Scientist: How does a small helical binder grip a helical surface where hydrophobic side chains lie among amides and charges? That is the problem at this site on the bacterial flagellum biosynthesis protein FlbT.

The target is: MPLSLTLRPNERLVVNGCAIRNSNRRHTILIESRADVVRSSDLLEESSANTPVTRVYFKIQTALIYAKMRDDLVPLIQRGLAELATVFGGASLSAIFEAANYVSQANYYMALAELRPVIEHEAKLLEKIAHKTGEDAGSIPSEAAGIAAE

The starting minibinder, of 93 residues, is: GMTPKEEFKEDYRKAFAMLERSYKEGEEVDKALKNFLLPLLRLNAKMYEVGDEEFAKALNEAHSIAISAKKEGNLEKALKAGREFLEVVNSSN

Structure prediction before any mutation:
């Protein structure tokens, strides 16, 4: 079945690793065969890659789009995932294991999918830490130590 | 000194020996499998330095089965996959 995508002006998406930016007008496109699609809401801007999980996510996103950077990025991605695995537990830890496996298979699309819930989990933990710190003082504790405890 | 592949093999033997000890001693299954998967993840990160694609594929297969074993709470499944990869480790130069 074809996939119909309505794109907002200047919306970004990635189709089979190819980064596409819509023009300044709204368009509807039809993808007629099977493709790996990453929509704008799942694409991270570099400036937003400011937490441990989002930094790894952004490297995987970069490896998806720019194949010639993979030799440099994959070792950094795998080291980052190994470090995250010492900080997270439960479902997030399981997702981190799956993401590392997908990266080893060069399946960056699925690795990104595995990490999206981990980004959400991290955001909730950081919000909780900021609430407690804001009540007492303006300093932010180390993310690595705080996240593992929760 | 040791080559990256020799370091990898030694580290894997230690990780698998710990899994075997956990089974023998009746350690809680989820903890035992977490403690096996963490060093496997670190070994996966080292595989780039080893530069052996068939070896990397074998590790990836063992890693995938161990993840499945943890989801199922099946320590014997992880032991079987880990022993099979140990044979690859011991037969690889």
């Amino acid at each position: 079945m074809p996939l119909s995508l309505t794109l907002r002006p200047n919306e970004r998406l990635v189709v089979n690793g190819c980064a596409i930016r819509n023009s300044n007008r709204r368009h509807t496109i039809l993808i007629e065969s099977r493709a790996d699609v990453v929509r704008s809401s799942d694409l991270l801007e570099e400036s937003s890659a400011n937490t441990p999980v989002t930094r790894v996510y952004f490297k995987i996103q970069t490896a998806l789009i720019y194949a010639k950077m993979r030799d440099d990025l994959v070792p950094l991605i795998q080291r980052g995932l190994a470090e995250l695995a010492t900080v997270f537990g439960g479902a997030s830890l399981s997702a981190i294991f799956e993401a590392a496996n997908y990266v080893s298979q060069a399946n960056y699309y699925m690795a990104l999918a595995e990490l999206r819930p981990v980004i959400e989990h991290e955001a909730k933990l950081l919000e909780k830490i900021a609430h407690k710190t804001g009540e007492d003082a303006g300093s932010i504790p180390s993310e690595a130590a705080g996240i593992a405890a929760e | 000194g040791m080559t990256p592949k020799e370091e990898f093999k030694e580290d894997y033997r230690k990780a698998f020996a710990m899994l075997e000890r956990s089974y023998k001693e009746g350690e809680e299954v989820d903890k035992a499998l977490k403690n096996f998967l963490l060093p496997l993840l670190r070994l996966n990160a080292k595989m780039y330095e080893v530069g052996d694609e068939e070896f990397a594929k074998a590790l990836n297969e063992a890693h995938s089965i161990a993840i499945s074993a943890k989801k199922e709470g099946n320590l014997e499944k992880a032991l079987k996959a880990g022993r099979e990869f140990l044979e690859v480790v011991n037969s690889s130069n």

Colleague: Every structure and binding effect here is computed, not measured. The binder starts with its second helix lying along target P75, A82 and F97, and its third against target F97, E98 and N101. Each candidate is compared with the working design, the best so far.

Scientist: What does K34E/L37F do in the second helix?

Colleague: Predicted binding is greatly reduced. Binder K34 originally rests against target L93, and binder L37 against target F97. The candidate cannot be placed reliably on the target, so the effects of charge reversal and added bulk remain unresolved.

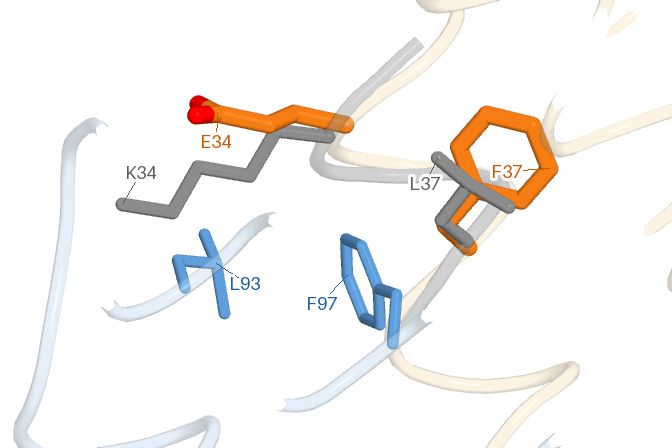
Binder K34E/L37F beside target L93 and F97, with old side chains gray, new ones orange and target residues blue. These views use one predicted model apiece and draw its polar contacts as dashes; the description keeps to bonds found in a majority of the models.

Scientist: And S64F/I67L, in the third helix?

Colleague: That candidate is far less likely to bind, by the model, and has no dependable bound arrangement. Binder S64 hydrogen-bonds to target N101, which phenylalanine's side chain cannot do, while leucine reshapes the residue lying against target F97, E98 and N101. Either could matter.

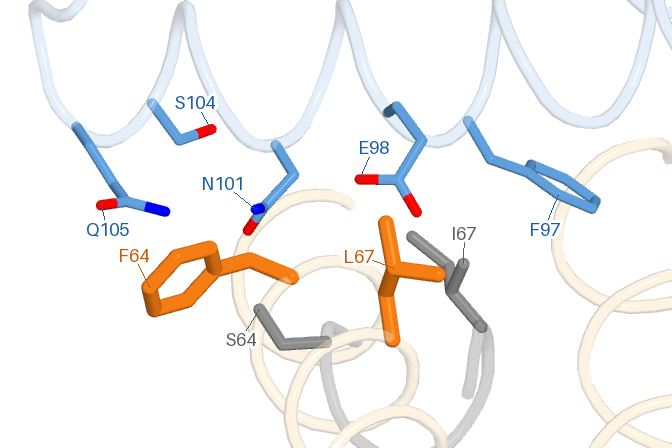
Binder S64F/I67L with target F97, E98 and N101.

Scientist: What about I67M alone?

Colleague: Predicted binding falls sharply. With no trustworthy placement, I can only infer that flexible methionine fits against target F97, E98 and N101 less well than isoleucine, which branches close to the backbone.

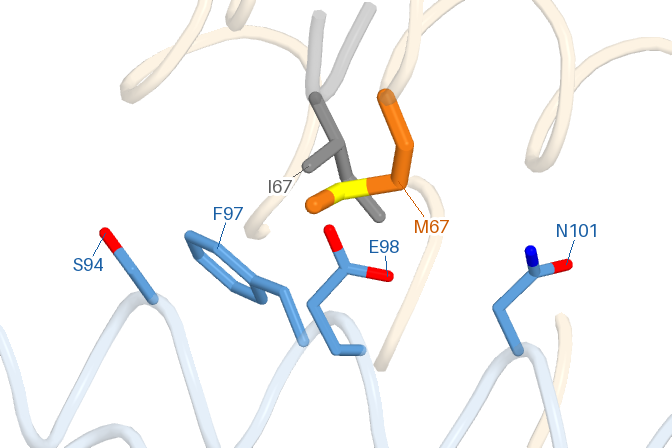
Binder I67M with target S94, F97, E98 and N101.

Scientist: How does K46R fare?

Colleague: Predicted binding is reduced. Binder K46, in the second helix, makes no consistent target contact, and arginine keeps its charge, yet the complex becomes uncertain. The contacts don't explain this.

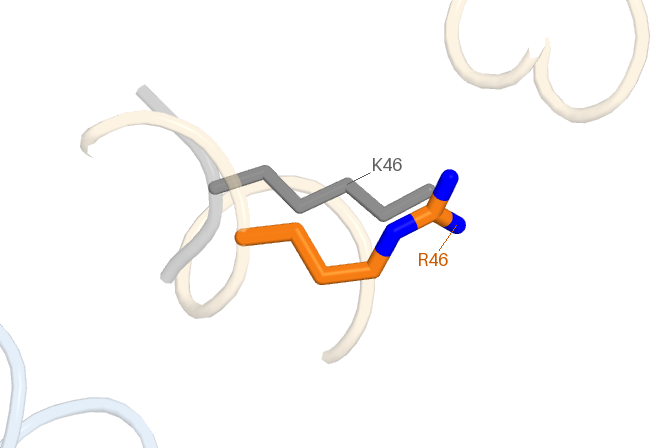
Binder K46R, with no target residue close enough to draw.

Scientist: And L37H/L41P?

Colleague: By the model, binding is much less likely, and no clear arrangement emerges. Both binder leucines contact target F97, with L41 also reaching target A82 and A100. Histidine adds polarity and proline can disrupt a helix, so either might spoil this hydrophobic patch.

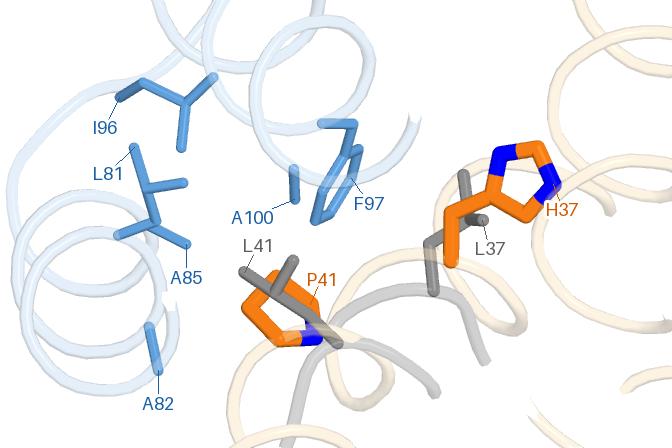
Binder L37H/L41P with target A82, F97 and A100.

Scientist: What happens with K34M?

Colleague: Predicted binding is greatly reduced. Methionine could in principle replace lysine's contact with target L93, but the candidate has no reliable placement. Both replacements at binder position 34 remove a positive charge, which may matter, although the contacts show no charged partner.

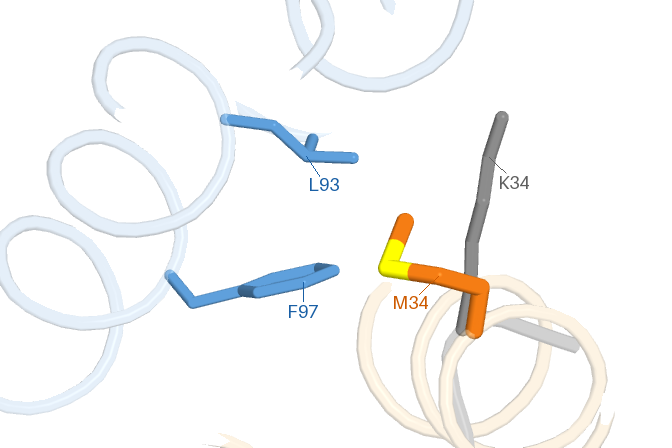
Binder K34M beside target L93 and F97.

Scientist: What about R42K/I67V?

Colleague: Predicted binding is improved, and this becomes the working design. In the second helix, binder R42 only grazes target A82, and lysine grazes both A82 and T86. Binder V67 keeps target F97 and E98 but gives up N101, while binder Y48 gains contact with target V74. Valine branches like isoleucine, which may suit this spot, but neither substitution can be credited alone.

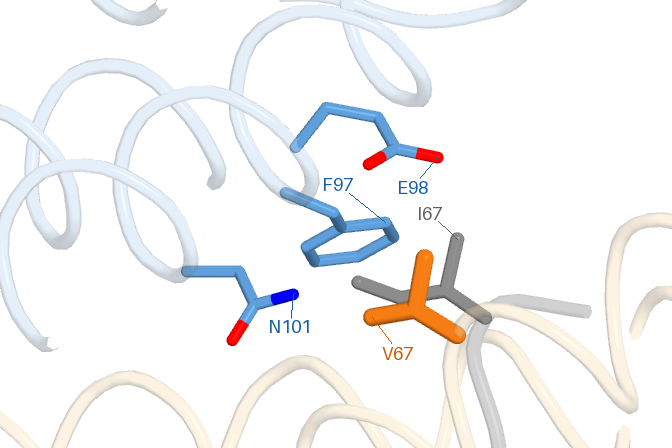
Binder I67V with target F97, E98 and N101.

Scientist: And H63S, in the third helix?

Colleague: It is less likely to bind, by the model. Binder H63 lies against target N101, which serine hardly reaches. The smaller side chain probably leaves useful surface uncovered.

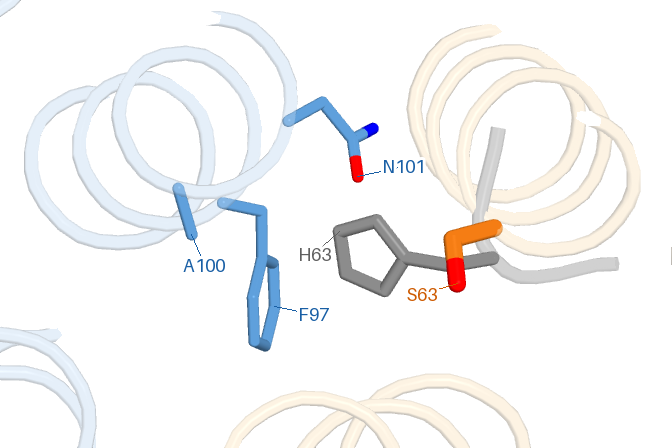
Binder H63S with target F97, A100 and N101.

Scientist: And H63F?

Colleague: Predicted binding is greatly improved, so F63 joins the working design. Phenylalanine keeps the contact with target N101 and adds target A100. A larger, nonpolar ring plausibly covers the alanine's methyl group better than histidine or serine can.

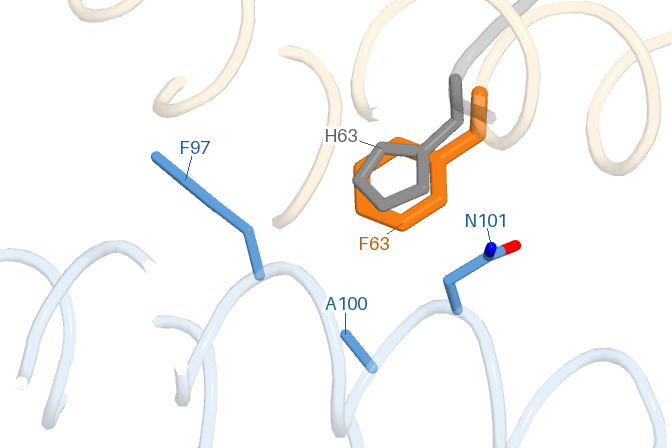
Binder H63F with target F97, A100 and N101.

Scientist: What does F63D do?

Colleague: Binding becomes far less likely, by the model, with no convincing bound structure. Aspartate removes the ring that covers target A100 and N101, and its charge would probably be costly to bury there.

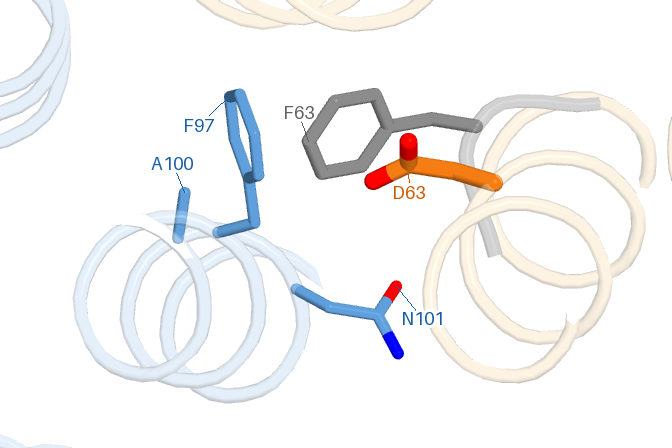
Binder F63D with target F97, A100 and N101.

Scientist: How about K42L?

Colleague: Predicted binding is reduced. Leucine settles against target A82, which binder K42 only brushes, so contact alone doesn't explain the result. Losing the positive charge shared by lysine and arginine might contribute.

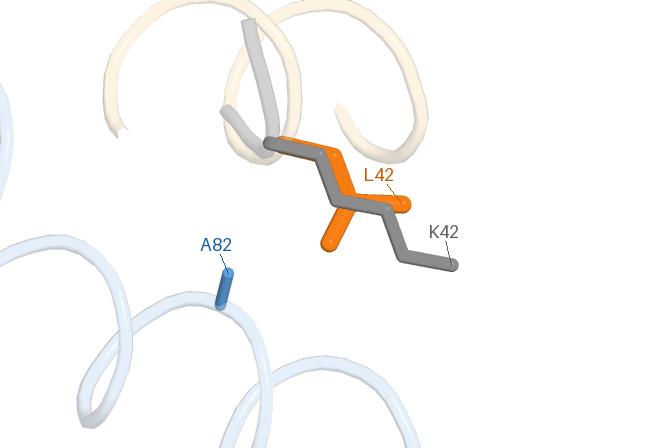
Binder K42L beside target A82.

Scientist: What of N44D/Y48P, in the second helix?

Colleague: Predicted binding is essentially unchanged, and the working design stays as it is. Binder residue 44 trades a hydrogen bond with target S104 for one with target Q78. Proline keeps target P75 but loses V74. Meanwhile binder L41 gains target Q78, and binder L38 loses target F97. These gains and losses may offset each other.

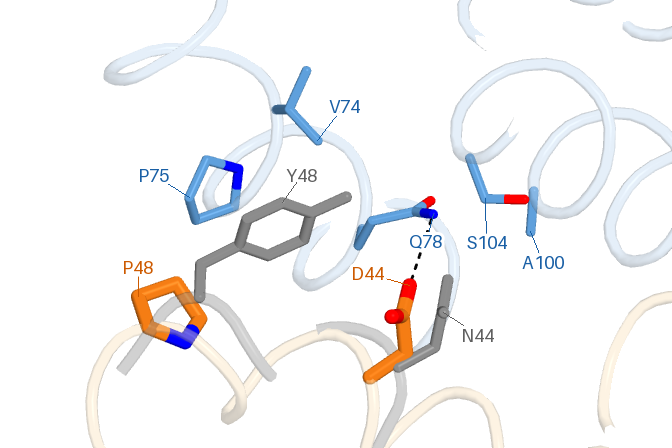
Binder N44D/Y48P with target V74, P75, Q78 and S104.

Scientist: And L41G/Y48W?

Colleague: Predicted binding drops steeply. Binder L41 sits against target A82 and F97, whereas glycine merely skims A82. Tryptophan retains tyrosine's contacts with target V74 and P75. That points toward lost packing or a loosened helix at position 41, though the pairing prevents a firm assignment.

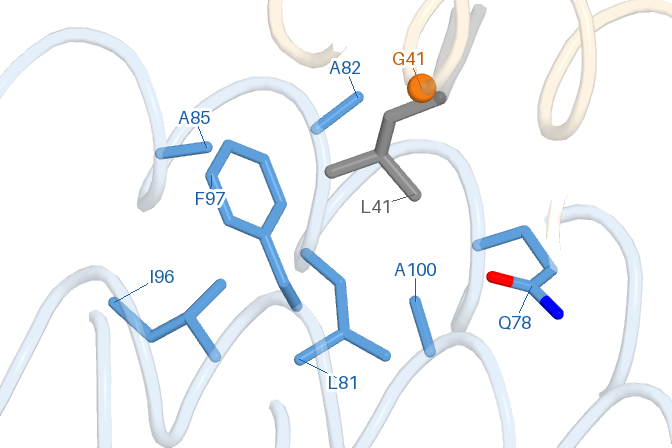
Binder L41G with target A82, F97 and A100.

Scientist: What does L59Y do?

Colleague: The candidate is more likely to bind, by the model, and becomes the working design. Neither residue at this third-helix position consistently touches the target. Binder N44 loses its hydrogen bond to target S104 and comes to rest against target Q78. The benefit may be indirect, but the contacts don't establish why.

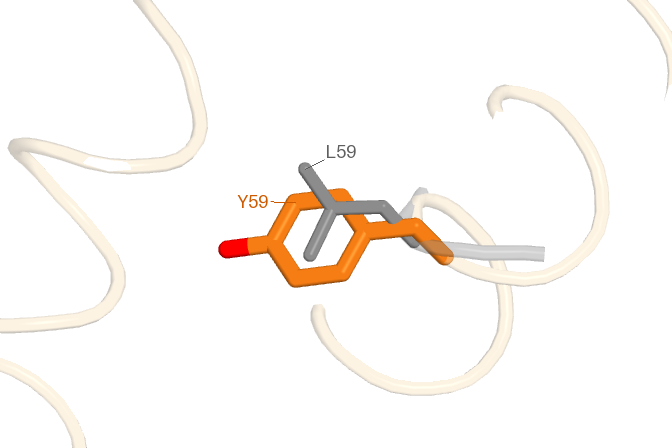
Binder L59Y, with no target residue close enough to draw.

Scientist: And L38Y/F63V?

Colleague: Predicted binding is greatly reduced. In the second helix, binder L38 contacts target A85 and F97, while tyrosine keeps A85 but trades F97 for T86. Binder V63 loses target A100 and scarcely reaches N101, and binder V67 also loses target F97. Poorer coverage of this hydrophobic patch is a plausible cause, with either substitution potentially responsible.

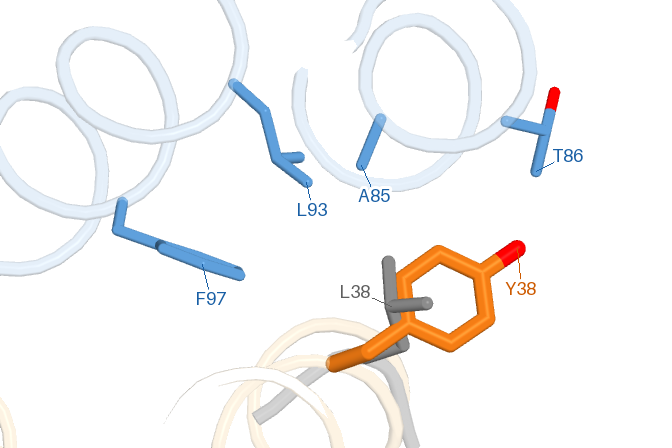
Binder L38Y with target A85, T86, L93 and F97.

Scientist: Which design comes out best overall?

Colleague: The one carrying R42K/L59Y/H63F/I67V, whose predicted binding is greatly improved over the start, with a confidently modelled interface.

Its sequence is: GMTPKEEFKEDYRKAFAMLERSYKEGEEVDKALKNFLLPLLKLNAKMYEVGDEEFAKAYNEAFSIAVSAKKEGNLEKALKAGREFLEVVNSSN

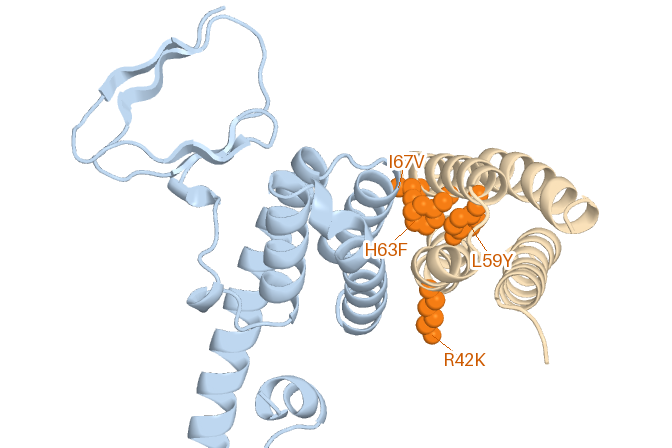
The whole final complex, with the target pale blue, the binder pale orange and side chains that differ from the start as orange spheres.

Scientist: So what does this target want from a binder?

Colleague: The predictions favor hydrophobic coverage of target F97 and its neighbors, supplied by binder L37, L38, L41 and a compact, branched V67, with K70 alongside. The clearest preference is for a nonpolar ring at binder position 63, against target A100 and N101. Around that core, binder S64 hydrogen-bonds to target N101, binder N44 and A45 meet target Q78, and binder Y48 covers target V74 and P75, though positions 44 and 48 show some joint tolerance.

They also favor lysines at binder positions 34, 42 and 46 and tyrosine at 59, for less clear reasons. They disfavor small or acidic residues at 63 and methionine at 67. On the weaker evidence of paired substitutions, they also discourage replacing the core leucines, including with glycine or proline at 41.